# Substitutions in a minibinder against a bacterial SRPBCC domain protein

The binder covers a two-part surface on its target, a bacterial ligand-binding SRPBCC domain-containing protein. One part is a β-sheet, where serines and threonines lie among hydrophobic and charged side chains. The other is a helix beside the sheet's edge, greasy at one end and rich in arginine toward the other.

Target sequence: MREYSFSFSSDLRASPEEVWSHATHMPGVNREFFPLARMTWPGPDGRLPSPPPLGQRLFRSWILLFGLLPIDYDDLTLVEFEPGRRFLESSVMFTQKQWVHERIVIPTATGCRLTDSVRFIPRLRPLGALQLVIFRMSFHWRHRNLRRLFKGQAA

Starting binder, 66 residues: MPRRPKFDSVRDPAEYMRAVQAAAPGDNTSIYVPSEDNDPLTLRLARLTRRFIRADNAADERAARR

The two are predicted to dock like this:
Amino acid sequence: MREYSFSFSSDLRASPEEVWSHATHMPGVNREFFPLARMTWPGPDGRLPSPPPLGQRLFRSWILLFGLLPIDYDDLTLVEFEPGRRFLESSVMFTQKQWVHERIVIPTATGCRLTDSVRFIPRLRPLGALQLVIFRMSFHWRHRNLRRLFKGQAA
Amino acid sequence: MPRRPKFDSVRDPAEYMRAVQAAAPGDNTSIYVPSEDNDPLTLRLARLTRRFIRADNAADERAARR
């Protein structure tokens, strides 16, 4: 089994509650990707049901390069959800046999710390090293935007 | 530096987070590459990515201090 993993963490100058609301709201998540990519969602507001169903696909989110060109999709599936603190996604993507993504928001003295942890298993083994670069750069970009949005710095 | 844990051996996300933080506290460049893919090209790409990320973070920090 060929699995890769990486993580990113950022200290943010916003409350855990504010950051969590952003992180569980697709327009907020898309501000992280702007302008490189956009993830689609069904319906008008991009919010999760309360509580979200676990262990089943919520929807297929298309990943649009520059908001235009579909380059992948994420059959978004939550397997664990701790309101206000943490989610664990375990999904399949067009390019990945398995995509596991955990996002945790932990209070700190100056705001909060947001940590993304990712594991993935490529469908095409020879592309694994390239995909590792692409995903790490994607999360680097996302964390750079989070720090700018919430006045933080890399941990 | 201790070796980073494998995902498939850790089911508790809090345990995984603790293991990553113990190995590389606050490290935005933490990675794991399967032992089967520990070839020189994969490692070279991983190192170049880390160097870019660190350089870009440093530049962003300098801009924020202005």

In the starting design, the binder's first helix rests on the sheet through Pro13, Tyr16 and Met17. Its second helix follows the target helix from target Ala129 to Arg148, and a short binder strand, flanked by loops, links the binder's two helices.

All structures and binding effects here are computed estimates that only experiments could confirm. Each trial is made from, and compared with, the best design so far, called the reference. Substitutions are always in the binder.

## Trial 1: Phe7Glu and Glu36Trp

Phe7Glu puts an acid in place of an aromatic ring, and Glu36Trp does the opposite. Both positions are in loops, with no steady contact to the target. Predicted affinity falls, and the starting design remains the reference. The variant cannot be placed reliably on the target, so contacts do not explain the loss or show which substitution causes it.

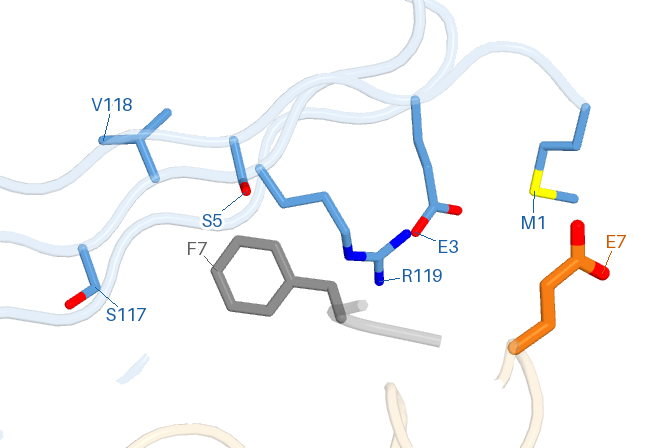
Phe7Glu, overlaid on the reference pose near target Glu3, Ser5 and Arg119, with the old side chain in gray, the new one in orange and target residues in blue. Only one of the repeated predictions is pictured each time, with dashes for its possible hydrogen bonds; the discussion ignores those that don't recur across predictions.

## Trial 2: Ile31Val

Ile31, in the binder's strand, only grazes target Ser5, Phe6 and Arg136, and Ile31Val shortens it by one carbon. The substitution is predicted to be harmless, but brings no gain and is not kept. Val31 makes a backbone-to-backbone hydrogen bond with target Ser7. Both β-branched residues suit a strand, which probably makes them interchangeable here.

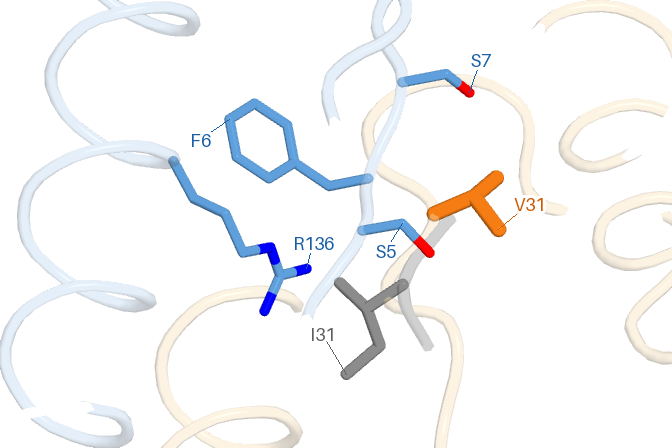
Ile31Val beside target Ser5, Phe6, Ser7 and Arg136.

## Trial 3: Glu36Asp and Thr42Val

Glu36Asp shortens a loop acid that has no lasting target contact. Thr42Val swaps a hydroxyl for a methyl in the second helix, where the threonine rests against target Ala129. The modelled interaction gets weaker, and both are dropped. With the variant's position uncertain, the cause is unresolved.

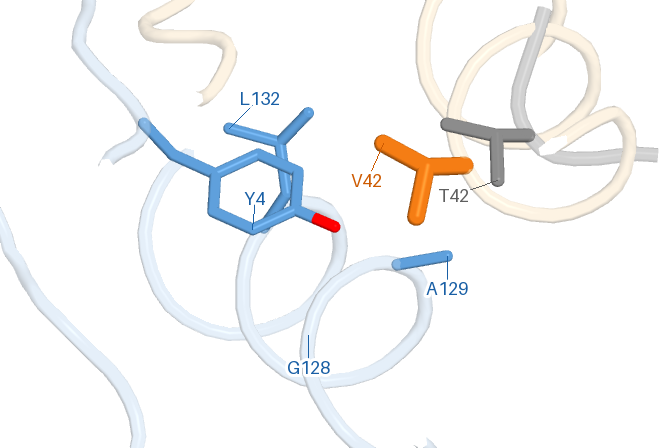
Thr42Val, overlaid on the reference pose near target Tyr4, Ala129 and Leu132.

## Trial 4: Arg11Gln and Ile53Val

Arg11Gln removes a charge from the first helix that lightly touches target Glu80. Ile53Val trims a second-helix side chain seated against target Phe8 and His140. The pair is predicted to be harmful, so the reference stands. A valine might fill that seat less well, but there is no dependable pose to support this, and the lost charge could matter too.

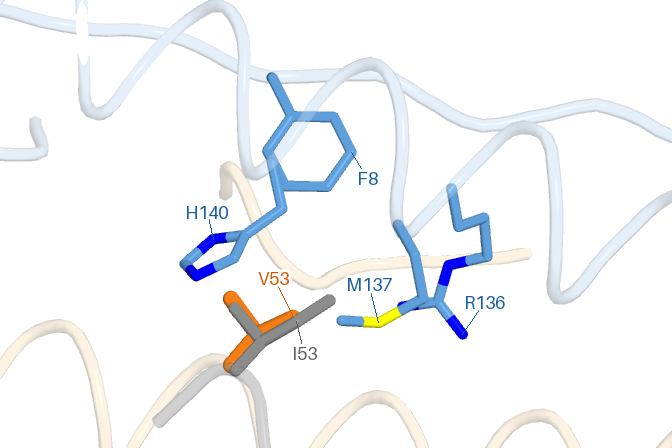
Ile53Val among target Phe8, Arg136, Met137 and His140.

## Trial 5: Asp8Ser and Pro34Val

Asp8Ser removes a negative charge, and Pro34Val frees the backbone from a proline ring. Neither loop residue has a consistent partner on the target. Predicted affinity stays about level, and neither is carried forward. The variant's binding mode is unsettled, so this is only weak evidence that the positions are tolerant.

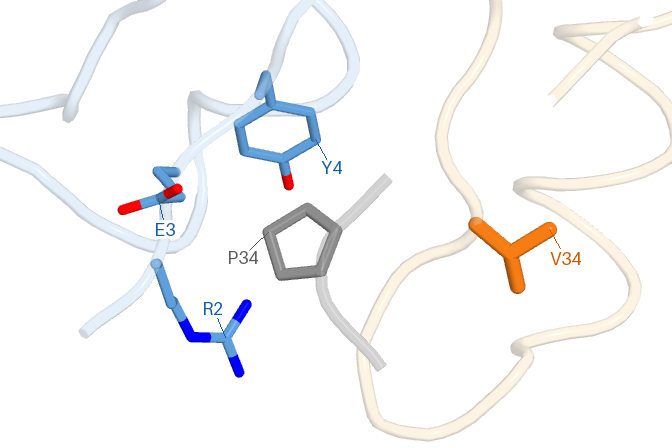
Pro34Val, overlaid on the reference pose near target Arg2, Glu3 and Tyr4.

## Trial 6: Ala46Val

Ala46Val adds bulk in the second helix, where the alanine's backbone hydrogen-bonds to target Arg136. The modelled interaction hardly changes, and alanine stays. A backbone bond could survive a change of side chain, although the pose is too uncertain to show that it does.

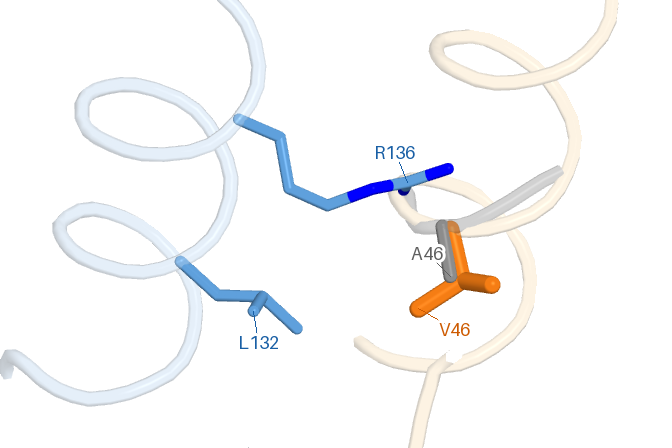
Ala46Val next to target Leu132 and Arg136.

## Trial 7: Asn28Gln and Thr42Leu

Asn28Gln lengthens a loop residue that brushes target Ser7, Phe8, Ser9 and Ala155. Thr42Leu puts a larger, nonpolar side chain at the contact with target Ala129. Predicted affinity falls, and the pair is discarded. No trustworthy pose emerges. Two unfavorable variants now lack Thr42, which hints that it is useful, but each carries a second substitution.

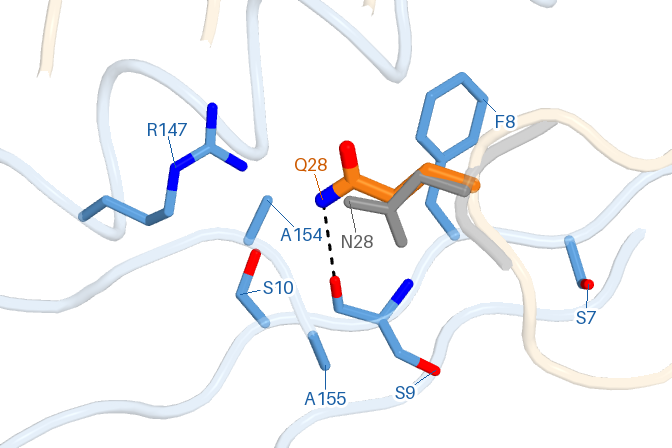
Asn28Gln near target Ser7, Phe8, Ser9, Arg147 and Ala155.

## Trial 8: Asp27Gly and Asp60Glu

Asp27Gly removes a side chain with no steady target contact from the loop before the binder's strand. Asp60Glu lengthens a second-helix acid that forms a salt bridge with target Arg148. Predicted affinity rises, and the variant becomes the reference.

Glu60 lies against target Arg144 and forms salt bridges with both it and target Arg147. The backbone of Gly27 hydrogen-bonds to target Asp11, while binder Asn28 settles against target Arg147. The longer acid plausibly reaches the arginine pair more easily, and glycine may let the loop approach without setting one acid beside another. Either substitution, or both, could supply the gain.

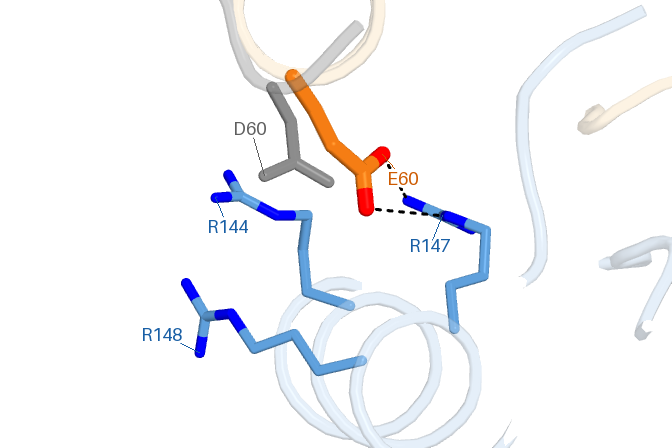
Asp60Glu with target Arg144, Arg147 and Arg148.

## Trial 9: Arg50Asp

Arg50Asp reverses a charge in the second helix, where the arginine makes glancing contact with target Arg136. The modelled interaction gets stronger, and Asp50 joins the reference. It forms a salt bridge with that same target arginine. Since this substitution stands alone, the gain belongs to it, most likely because an attractive pair replaces two neighboring positive charges.

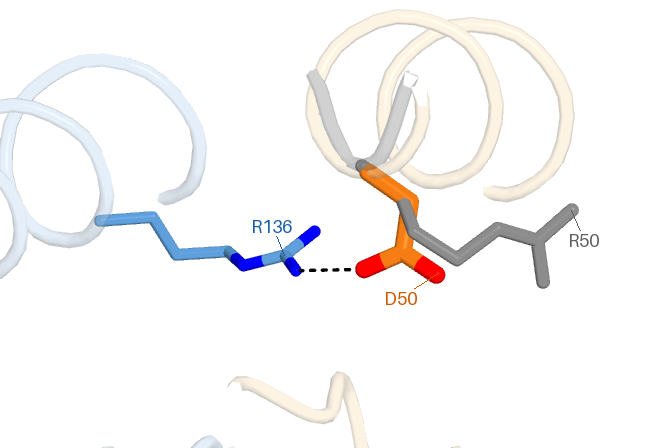
Arg50Asp beside target Arg136.

## Trial 10: Pro13Trp, Gln21His, Ser30Asp and Asp37Gln

Pro13Trp and Gln21His alter the first helix, where in the current reference the proline leans on target Arg119 and the glutamine skims target Ser9 and Thr115. Ser30Asp changes a strand residue that sits against target Phe8 and hydrogen-bonds to target Arg136. Asp37Gln neutralizes a loop residue with salt bridges to target Arg2 and Arg125, plus a backbone hydrogen bond to the former. Together they are predicted to be helpful, and all four enter the reference.

Trp13 spreads over target Val100, Ser117, Val118 and Arg119 and hydrogen-bonds to target Ser5. His21 contacts target Thr115 and hydrogen-bonds to target Ser7. Asp30 stays against target Phe8 and forms a salt bridge with target Arg136, whereas Gln37 keeps only faint contact with the target's first three residues. Elsewhere, binder Arg4 engages target Glu3 and Ser5, and binder Val10 meets target Ser90.

Tryptophan is an appealing explanation, since its broad ring can cover a sheet while its NH serves a polar neighbor. The joint result cannot establish that, however, and could conceal a harmful substitution.

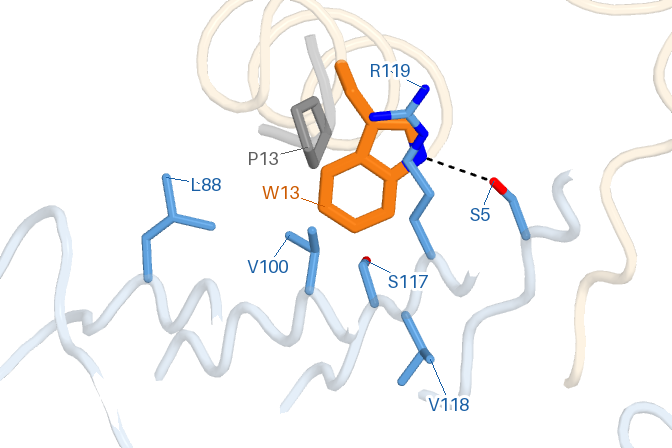
Pro13Trp with target Ser5, Val100, Ser117, Val118 and Arg119.

## Trial 11: Phe7Leu, Ile31Val, Gln37Asp and Arg44Leu

Phe7Leu and Gln37Asp change loop residues in marginal contact with target Arg119 and target Met1 to Glu3, respectively. Ile31Val trims the strand residue whose backbone pairs with target Ser7, and Arg44Leu replaces a second-helix residue with no regular partner. Predicted affinity is essentially unchanged, and none is kept.

Val31 preserves the backbone pairing, Asp37 rests against target Arg2, Leu7 remains peripheral and Leu44 finds no steady contact. Binder Arg4 loses its hydrogen bond to target Ser5 but also escapes the like charge of target Arg119, and binder Ile53 loses contact with target Met137. These effects may be small or may cancel.

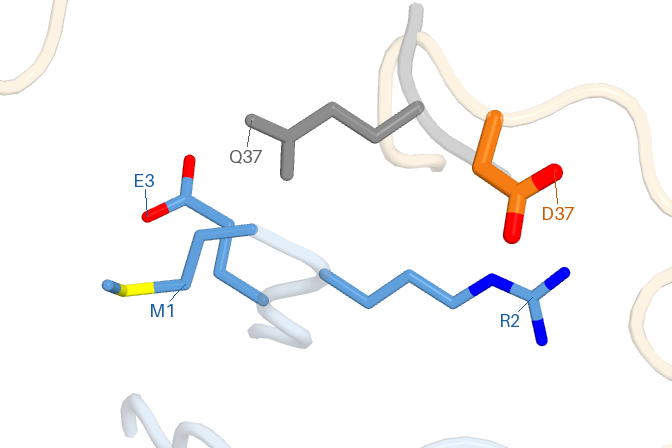
Gln37Asp near target Met1, Arg2 and Glu3.

## Trial 12: Gln37Asp

Gln37Asp now comes alone, restoring the starting acid where glutamine lightly touches the target's N-terminus. It is predicted to be harmless but no better, so Gln37 stays. Asp37 lies against target Arg2, binder Lys6 and Asn38 hydrogen-bond to the backbone of target Met1 and Glu3, respectively, and binder Asn38 meets target Tyr4. The extra contacts bring no evident benefit, perhaps because exposed loops bond about as well to water.

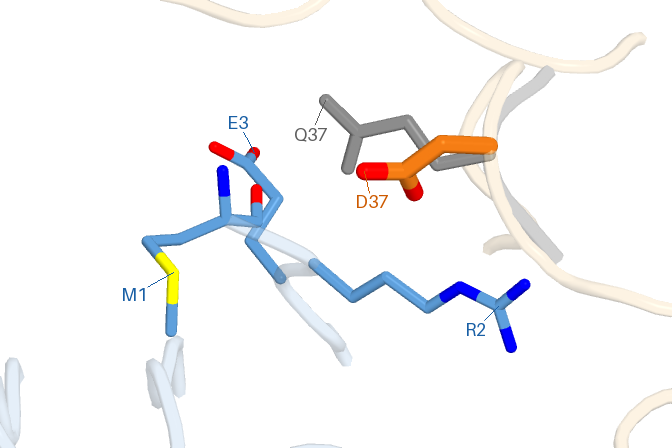
Gln37Asp with target Met1, Arg2 and Glu3.

## Trial 13: Asp30Ser

Asp30Ser returns a strand position to its starting residue, removing an acid that sits on target Phe8 and forms a salt bridge with target Arg136. The modelled interaction gets stronger, and the reference takes the serine.

Ser30 keeps the contact with target Phe8 and hydrogen-bonds to target Arg136. Nearby, binder Tyr32 gains contact with target Ser5, and the backbone of binder Gly27 bonds to target Arg113. A small neutral group probably fits beside the aromatic ring better than a carboxylate, which is costly to strip of water. This suggests that trial 10 gains despite Ser30Asp.

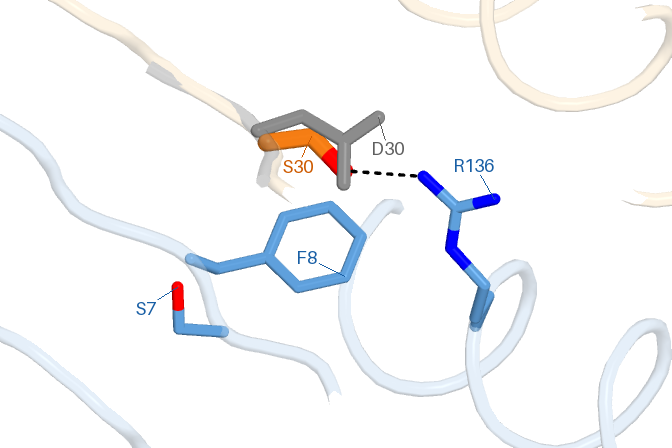
Asp30Ser with target Ser7, Phe8 and Arg136.

## Trial 14: Ser30Glu

Ser30Glu places a longer acid where serine touches target Phe8 and bonds to target Arg136. Predicted affinity falls, so Ser30 is retained. Glu30 keeps the ring contact and makes a salt bridge with the arginine, and binder Arg4 gains contact with target Glu3, but binder Tyr32 comes away from target Ser5. Both acids thus form the salt bridge, lack that Tyr32 contact and trail serine. Their charge or bulk may disturb how the strand lies.

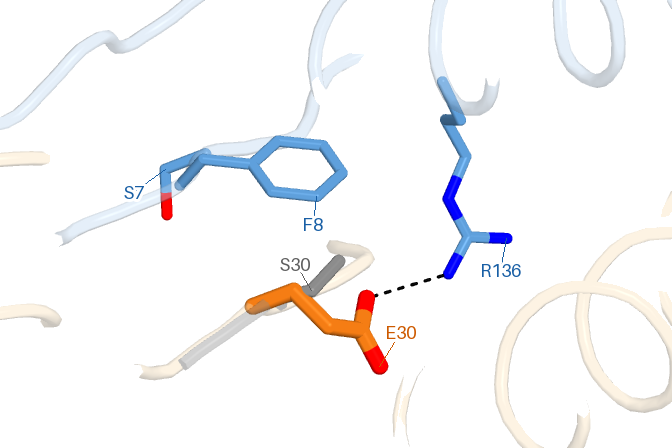
Ser30Glu beside target Ser7, Phe8 and Arg136.

## Trial 15: Val10Asn

Val10, in the first helix, nestles against target Leu88, Ser90 and Val100, and Val10Asn makes it polar at a similar size. The substitution is predicted to be harmful and is not adopted. Asn10 hydrogen-bonds to target Ser90 and Arg119 and still touches target Val100, but no longer covers target Leu88. Packing is also lost between binder Arg11 and target Glu80, and between binder Tyr32 and target Ser5. The new hydrogen bonds apparently fail to repay the loss of nonpolar contact.

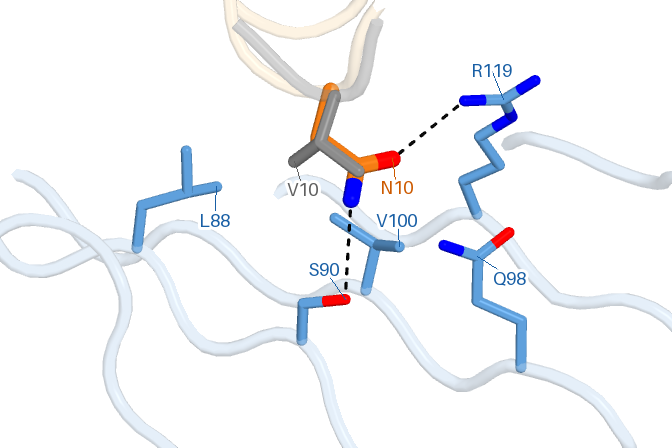
Val10Asn among target Leu88, Ser90, Val100 and Arg119.

## Trial 16: Asn38Asp

Asn38Asp adds a negative charge, with little change of shape, to a loop residue that just reaches target Tyr4. Predicted affinity rises, and Asp38 is carried forward. Its contact with the tyrosine is equally slight, so direct contacts do not account for the gain. Longer-range attraction to target arginines is one possibility.

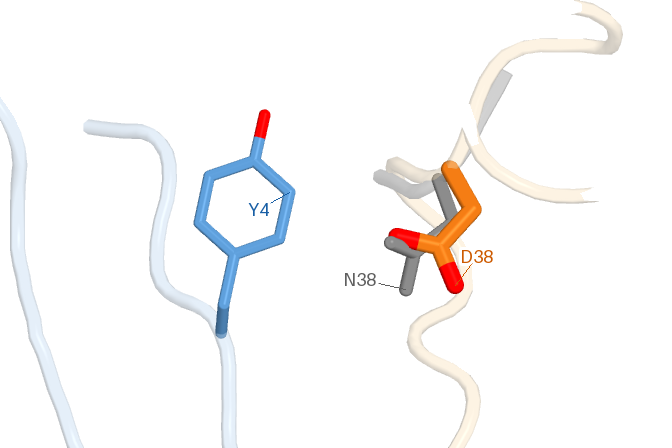
Asn38Asp near target Tyr4.

## Trial 17: Gln37Val, Leu45Trp, Ala46Trp and Ile53Gln

Gln37Val replaces a loop residue that, in this reference, bonds to the backbone of target Met1 and rests on target Arg2. In the second helix, Leu45Trp enlarges a residue lying on target Ala129 and Val133, and Ala46Trp one whose backbone bonds to target Arg136. Ile53Gln makes the contact with target Phe8 and His140 polar. The modelled interaction gets much weaker, and the reference is unchanged.

Val37 loses the hydrogen bond, Trp45 retains only target Val133, and Trp46 adds nothing to the backbone bond. Gln53 contacts target Phe8, Met137 and His140 and hydrogen-bonds to target Arg136, which loses its bond to binder Ser30. Binder Met17 and Val33 also lose sheet contacts, although binder His21 gains some. Oversized rings and an amide in a largely nonpolar site could both disturb the fit, but their shares cannot be separated.

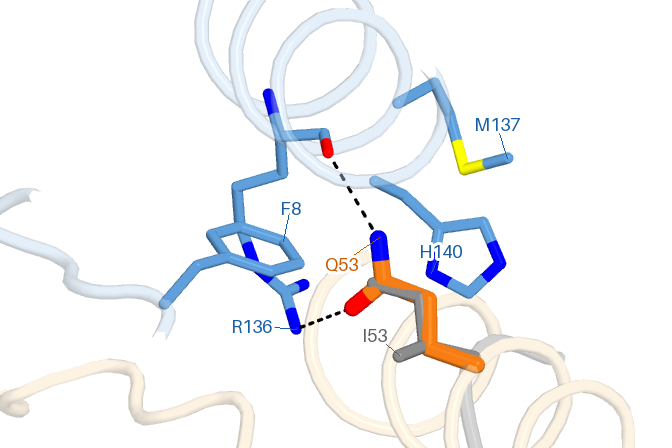
Ile53Gln among target Phe8, Arg136, Met137 and His140.

## Trial 18: Arg11Leu, Thr42Tyr, Phe52Ser and Asn57Asp

Arg11Leu replaces a first-helix residue that now forms a salt bridge with target Glu80. Along the second helix, Thr42Tyr enlarges a residue resting on target Tyr4, Phe52Ser removes a ring from target Met137, and Asn57Asp charges a residue hydrogen-bonded to target Arg147. Predicted affinity falls sharply, and all four are rejected.

Leu11 still touches target Glu80 but cannot pair with its charge, and Ser52 scarcely reaches target Met137. Tyr42 hydrogen-bonds to target Tyr4 and extends to target Arg2 and Ala129, while Asp57 forms a salt bridge with target Arg147. Binder Leu45 loses target Ala129 and Val133, and binder Met17 loses target Phe6. The lost hydrophobic packing probably outweighs the new polar contacts, though no single substitution can be blamed.

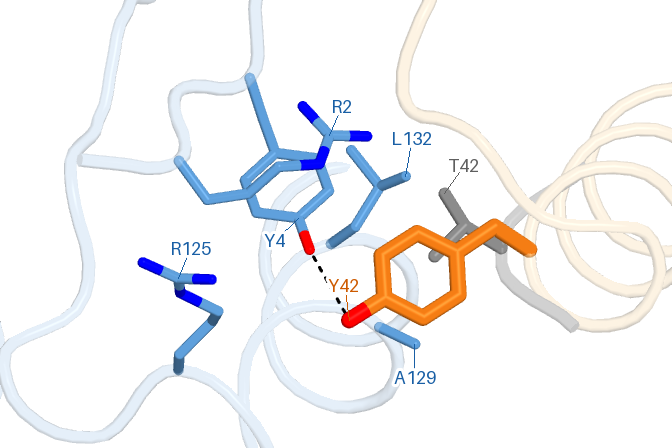
Thr42Tyr with target Arg2, Tyr4, Arg125, Ala129 and Leu132.

## The resulting design

The best design overall is the reference from trial 16, with predicted affinity far above that of the start. It carries Pro13Trp, Gln21His, Asp27Gly, Asp37Gln, Asn38Asp, Arg50Asp and Asp60Glu, and its interface is modelled with confidence.

Final sequence: MPRRPKFDSVRDWAEYMRAVHAAAPGGNTSIYVPSEQDDPLTLRLARLTDRFIRADNAAEERAARR

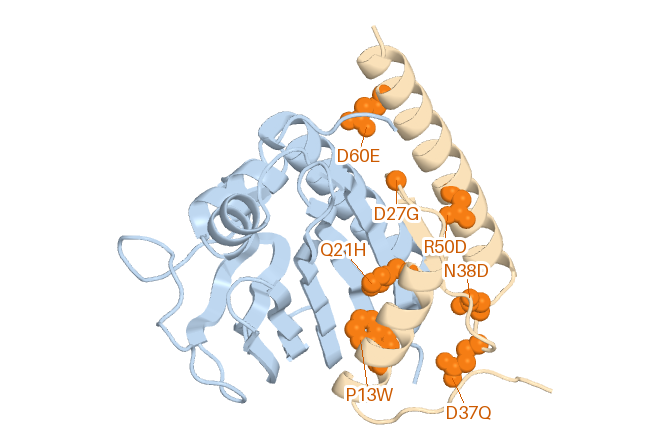
The whole final complex, with the target in pale blue, the binder in pale orange and side chains that differ from the start as orange spheres.

## What this target wants from a binder

On the sheet face, the predictions favor nonpolar cover from the first helix: Val10 against target Leu88 and Val100, with Trp13 and Met17 around target Ser117. Valine's advantage over asparagine is tested alone, whereas tryptophan's value is inferred from a group. Binder Arg4, Arg11 and Arg18 pair with target Glu3, Glu80 and Glu102, respectively.

At the sheet's edge, the modelled interface uses backbone pairing of binder Thr29, Ile31 and Val33 with target Ser9, Ser7 and Ser5. Position 31 accepts isoleucine or valine, and position 30 does better with a small, neutral serine than with either acid.

Along the target helix, the favored design keeps hydrophobic Leu45, Phe52 and Ile53 and sets acids opposite the arginines: Asp50 for target Arg136, Asp56 for target Arg144, and Glu60 for target Arg144 and Arg147. In the binder's loops, the predictions favor Asp38 and, in company with Glu60, Gly27.

They disfavor arginine at binder position 50, acids at 30 and asparagine at 10, as well as combinations that put bulky rings at 42, 45 or 46 while making 52 or 53 polar. An added salt bridge or hydrogen bond is no assurance of higher predicted affinity, especially when existing packing is lost along with it.